Student: The target is an archaeal protein containing a DtxR-type helix-turn-helix domain, and the binder is a nanobody.

Target sequence: MRKAKDYLLTIYTLQRKYKVARVRDVANYLGLTKAAVTITVKGLVRRGLVKHERYSYIELTPQGESLAVPLYTSAQRLAAIFRELGMSSAIARSTAEYIVVSAPGNVLSQFLTALEAFKKGG

Starting nanobody: QVQLQESGGGLVQAGGSLRLSCAVSGIIFSDAIMYWYRQAPGKQRELVAIISTTGSTYYADSAKGRFTISRDNTKNTVYLQMDNLKPEDTAVYYCNALNTNDDYWGQGTQVTVSS

In silico complex, binder last:
Amino acid sequence: MRKAKDYLLTIYTLQRKYKVARVRDVANYLGLTKAAVTITVKGLVRRGLVKHERYSYIELTPQGESLAVPLYTSAQRLAAIFRELGMSSAIARSTAEYIVVSAPGNVLSQFLTALEAFKKGG
Amino acid sequence: QVQLQESGGGLVQAGGSLRLSCAVSGIIFSDAIMYWYRQAPGKQRELVAIISTTGSTYYADSAKGRFTISRDNTKNTVYLQMDNLKPEDTAVYYCNALNTNDDYWGQGTQVTVSS
């Protein structure tokens, strides 16, 4: 499950930054081989989470977006907090993404609420 | 404990209809993508239908026009309405829930379509 979240978040992030997400771009972003990414993307296609035609970019389906968008939104919120705490943008982003794909959704929601409250009060 | 309990399977004549239900407990149902899969004897399990958290649907080619997936978030239940059933629809049908935590499977319900 964490592997799928990592890929869905990355595909959505690349689409937001560059309009498209290609296998090469996902591989570079995640530090993986194109072959490993292709295998995982085929699995996501079989689950109806992405579409990927040969020689084309990867597209999220509505089902894939329903998982990816909350992950992306949470990562943006958490990275912003980390930058305000003094982390570099690159480290803030990578740390936020790691936490977001690793934590259960309800745990992540409580964590963000607590951090935002602490920042205001503390 | 997470539980997915399918029901509504059985024996039906070709051309008939069945409605499968899957009651879900132990997770937040509204956050889960719901799937129906099926597996006929000697075949690989195949996707039948998907319904997203917002109600968007997808159907495998074999199901289009005959099957309808729906969900009722107040009852924590996903449905598969199967119309104009054919003998080739005979299979064990599995409910599957996917959220940001994990991937959960039901035990399956048998559908048998006689000619």

Where does the nanobody sit?

Tutor: On a mostly helical surface that includes the target's K5, R47, Q63 and L67, with loop residues such as M1 and P104. Numbering runs sequentially along each chain, without an antibody scheme. Every structure and every effect on binding here is a computed prediction, not a measurement.

Student: Take the best design so far as the template, beginning with this one. Is S56N+Y58N in the nanobody deleterious to binding?

Tutor: Yes, it is predicted to be deleterious. In CDR2, S56 rests against the target's P62, and Y58 grazes its Q63. The variant cannot be placed reliably, so its contacts are unknown, and neither substitution can be blamed alone.

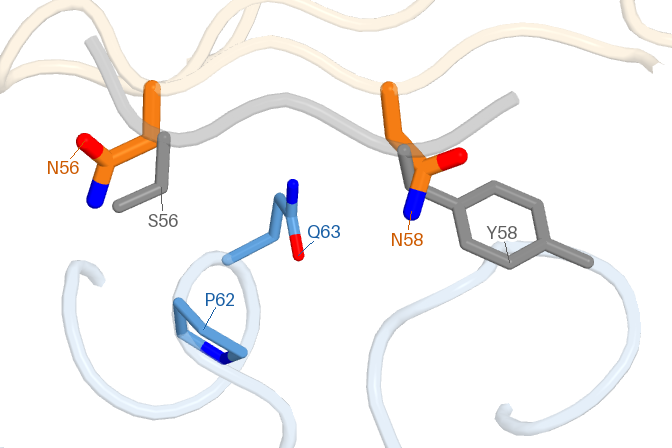
S56N+Y58N near the target's P62 and Q63, with old side chains in gray, new ones in orange and target residues in blue. In every panel, a dashed line is a polar contact in that particular model; a bond that most other predictions lack is treated as absent in the text.

Student: True or false: relative to the template, T100S+N101G would favor binding.

Tutor: False; it is predicted to disfavor binding. In CDR3, T100 lies against the target's K5 and hydrogen-bonds to it through the backbone. N101 meets the target's P104 and bonds to the backbone of G105. The variant has no dependable pose. Trimming both side chains may remove contact surface, and glycine may loosen the loop.

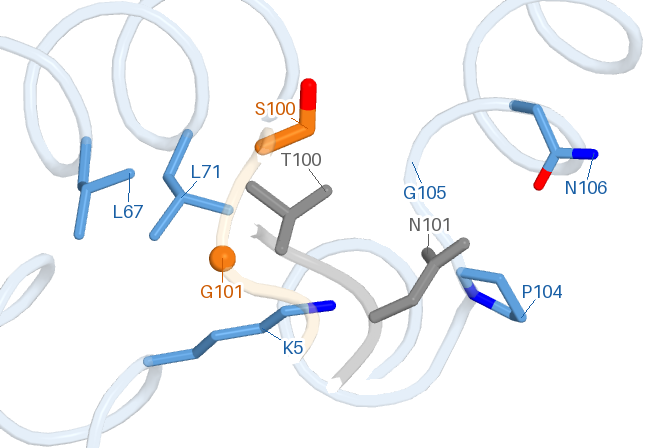
T100S+N101G beside the target's K5, L67, P104 and G105.

Student: Is T57D+N101D expected to increase affinity?

Tutor: Yes, a large increase is expected, and this becomes the template. D101 keeps the asparagine's contacts with the target's P104 and G105 and adds a salt bridge to K5. In CDR2, position 57 goes from no steady contact to brushing the target's Q63. The binder's S56 gains a backbone hydrogen bond to Q63, while T100 loses its backbone bond to K5 but gains contact with L67. Pairing an acid with the lysine is the likeliest explanation, though the substitutions are not separated.

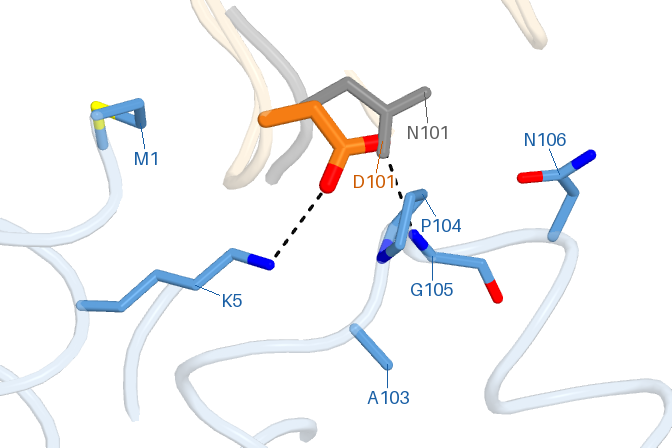
N101D with the target's K5, P104 and G105.

Student: Evaluate the effect of T100V on affinity.

Tutor: Predicted affinity increases, and V100 is carried forward. Both residues sit against the target's K5, L67 and L71, and the binder's L98 loses contact with the target's L49. Valine has threonine's shape, with a methyl replacing the hydroxyl. That probably suits a patch made of leucines and the hydrocarbon stem of a lysine.

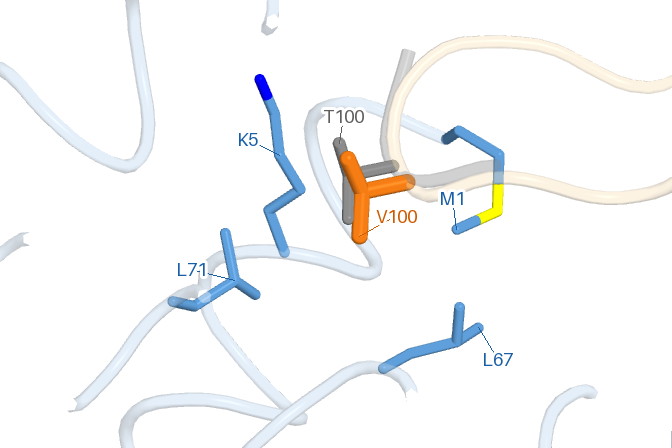
T100V among the target's K5, L67 and L71.

Student: How does the N96V variant compare with the template in affinity?

Tutor: It is predicted to fall far short. N96, in CDR3, hydrogen-bonds to the target's R47, which the binder's Y35, Y37 and D103 also engage. No reliable pose emerges for the variant. Valine cannot accept a hydrogen bond, so it presumably leaves the arginine short of a polar partner.

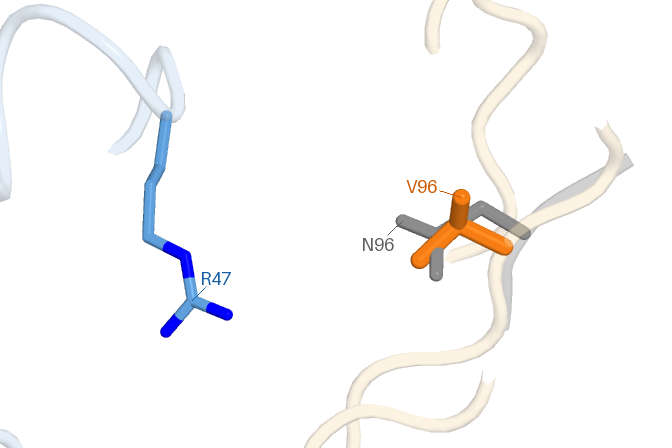
N96V next to the target's R47.

Student: Is I50V+T53I deleterious to binding?

Tutor: Yes, severely so in the prediction. In CDR2, I50 leans on the target's Q63 and T53 on its S66. One side chain shrinks, while the other grows and loses its hydroxyl. Either could spoil a close fit, but the variant's placement is too uncertain to say which.

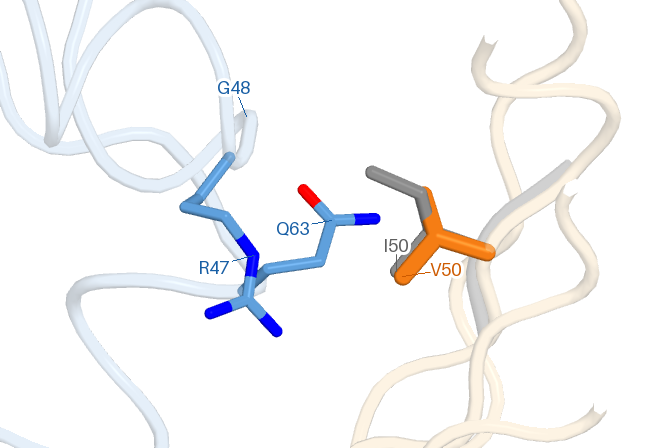
I50V near the target's R47, G48 and Q63.

Student: True or false: L98Y+D103E would favor binding.

Tutor: False; the prediction is that it disfavors binding. In CDR3, L98 contacts the target's M1, whereas tyrosine lies against R47, L49 and L67. E103 keeps the aspartate's salt bridge to R47, and the binder's S56 gains a hydrogen bond to Q63. However, the binder's Y37 and N96 both lose their hydrogen bonds to R47. The larger ring or the longer acid may disturb the arrangement around the arginine.

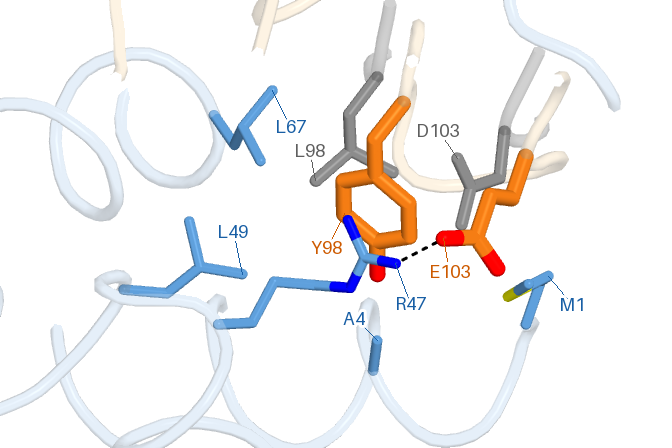
L98Y+D103E with the target's M1, R47, L49 and L67.

Student: Is I50L expected to increase affinity?

Tutor: No; a large decrease is expected. Leucine still meets the target's Q63, and the binder's L98 picks up R47 and L49, but S56 loses its backbone hydrogen bond to Q63. Leucine and isoleucine are the same size and branch differently, so shape seems to matter here, perhaps by setting how CDR2 sits.

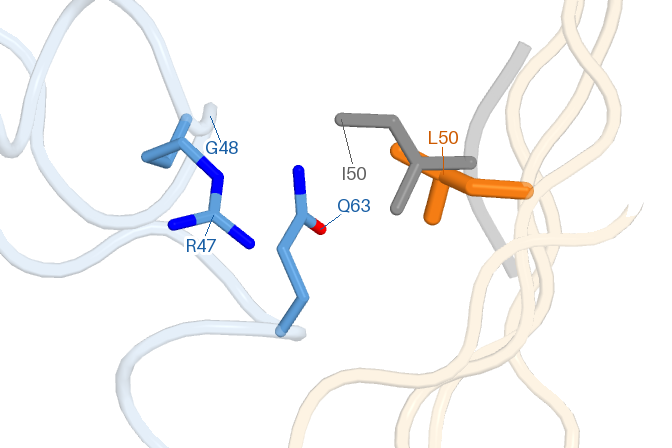
I50L beside the target's R47, G48 and Q63.

Student: Evaluate the effect of S52G+L98Y.

Tutor: Modelled affinity decreases sharply. In CDR2, S52 fits against the target's Q63, which glycine hardly reaches, and the backbone bond from the binder's S56 to Q63 disappears. Y98 again trades the target's M1 for R47, L49 and L67, and the binder's Y37 again loses its bond to R47. That repeat suggests the ring crowds the arginine, although the glycine may share the blame.

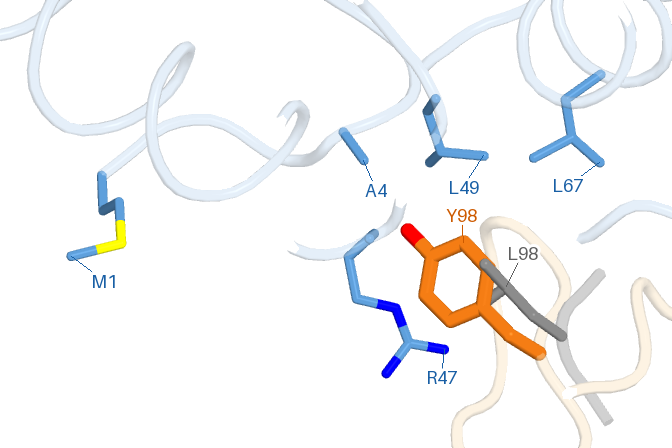
L98Y among the target's M1, R47, L49 and L67.

Student: How does D103L compare with the template?

Tutor: Its predicted affinity falls far short. D103 forms a salt bridge with the target's R47, and the leucine variant cannot be positioned with confidence. Leucine is roughly similar in shape but uncharged, which points to the negative charge as what this position supplies.

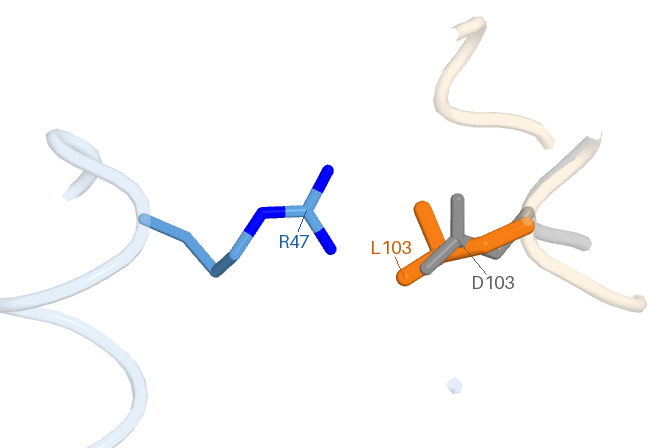
D103L by the target's R47, with the variant laid onto the template's pose.

Student: Is I33V+Y58N deleterious to binding?

Tutor: No; it is predicted to be advantageous, and both substitutions join the template. In CDR1, I33 touches the target's Q63 and L67, while valine keeps only L67. Position 58 just skims Q63 before and after. The binder's I50 gains contact with the target's G48, and T53 gains a backbone hydrogen bond to S66. Smaller side chains may let CDR2 settle closer, though neither earns the credit alone. Y58N also appeared in the unfavorable pair with S56N, so its companions or the template evidently matter.

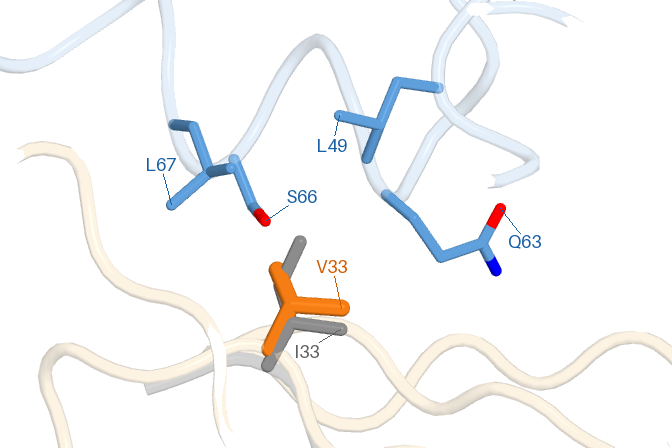
I33V near the target's Q63, S66 and L67.

Student: True or false: V100Y+D101L would favor binding.

Tutor: False; it is expected to disfavor binding strongly. V100 nestles against the target's K5, L67 and L71, but tyrosine leaves that patch for G105. L101 touches the target's M1 and K5, giving up the salt bridge, the P104 contact and the hydrogen bond to G105. The ring is probably too big for the patch, and leucine cannot replace the polar interactions.

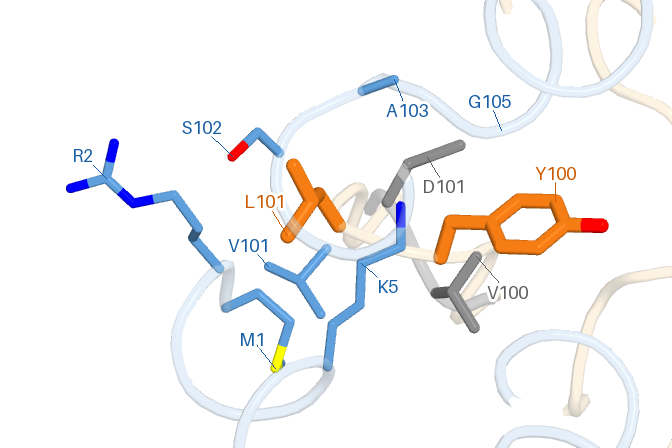
V100Y+D101L with the target's M1, K5 and G105.

Student: Is L98I+D103N expected to increase affinity?

Tutor: No; a steep decrease is expected. Isoleucine keeps the leucine's contact with the target's M1, but N103 only grazes R47, where aspartate made a salt bridge. Together with D103L, this suggests that the charge is needed, although L98I may contribute.

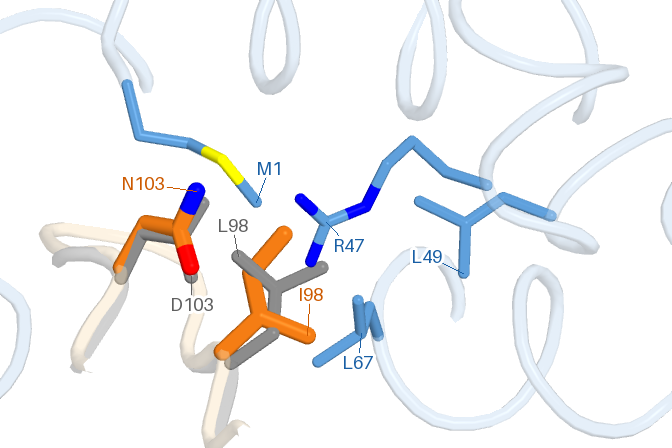
L98I+D103N near the target's M1 and R47.

Student: Evaluate the effect of D102Y.

Tutor: There is no discernible effect on predicted affinity, so the template stays. D102, in CDR3, hardly reaches the target's M1, and tyrosine makes no lasting contact. The binder's L98 gains the target's R47 and L49, while V100 loses L67. Unlike the acids on either side, D102 seems to lie outside the working interface.

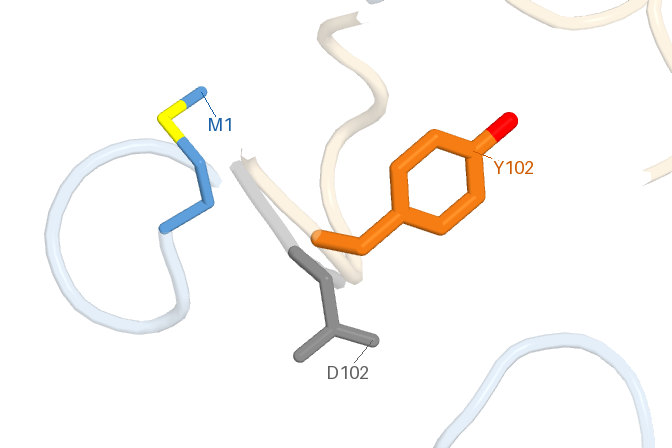
D102Y near the target's M1.

Student: How does N99D+D102N compare with the template?

Tutor: It matches the template closely in the prediction and is not adopted. Before and after, CDR3 position 99 lightly brushes the target's M1 and L67, and position 102 brushes M1. Moving a charge between these positions probably matters little because neither has a charged partner on the target.

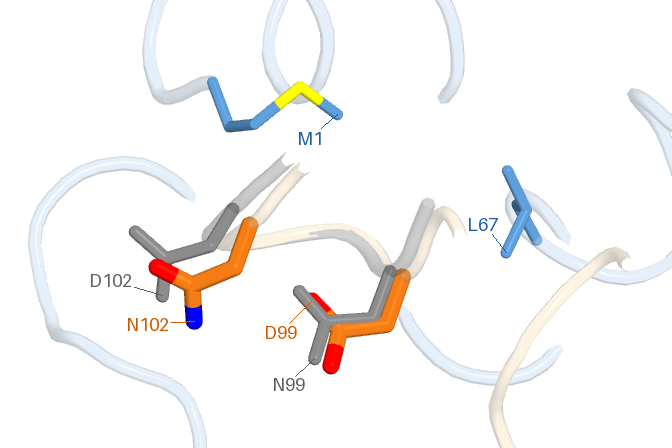
N99D+D102N beside the target's M1 and L67.

Student: Is T53V+S56H deleterious to binding?

Tutor: Yes, it is predicted to be highly deleterious. V53 keeps the threonine's packing and backbone hydrogen bond with the target's S66. H56 keeps the serine's backbone bond to Q63 and adds contact with P62. These contacts do not explain the loss.

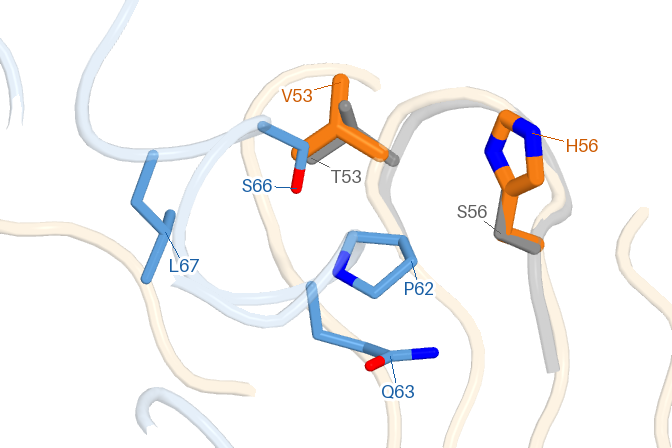
T53V+S56H with the target's P62, Q63 and S66.

Student: Which design is best overall?

Tutor: The one carrying I33V+T57D+Y58N+T100V+N101D. Its modelled interface is confident, and it is predicted to bind far better than the starting nanobody.

Final sequence: QVQLQESGGGLVQAGGSLRLSCAVSGIIFSDAVMYWYRQAPGKQRELVAIISTTGSDNYADSAKGRFTISRDNTKNTVYLQMDNLKPEDTAVYYCNALNVDDDYWGQGTQVTVSS

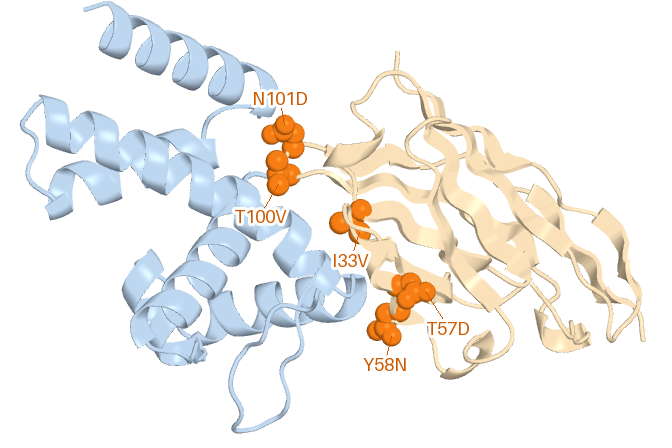
The whole final complex, with the target in pale blue, the binder in pale orange and side chains that differ from the start as orange spheres.

Student: What does this target want from a binder?

Tutor: The predictions favor an acid for each of two basic target residues: D103 for R47, and D101 for K5, where it also reaches P104 and G105. Around R47, they favor keeping the hydrogen bonds from the binder's Y35, Y37 and N96.

Compact nonpolar side chains suit the hydrophobic surface: the binder's V100 against the target's K5, L67 and L71, V33 against L67, and L98 against M1. Along the target's Q63 and S66, the predictions favor isoleucine at binder position 50 and the small polar S52, T53 and S56, though the evidence for those three comes from paired substitutions. Binder positions 99 and 102 tolerate the changes tried.

They disfavor removing the charge at 103, a nonpolar residue at 96, and leucine at 50. Variants with tyrosine at 98 or 100, or a larger residue at 56, also fare worse, even when they add contacts.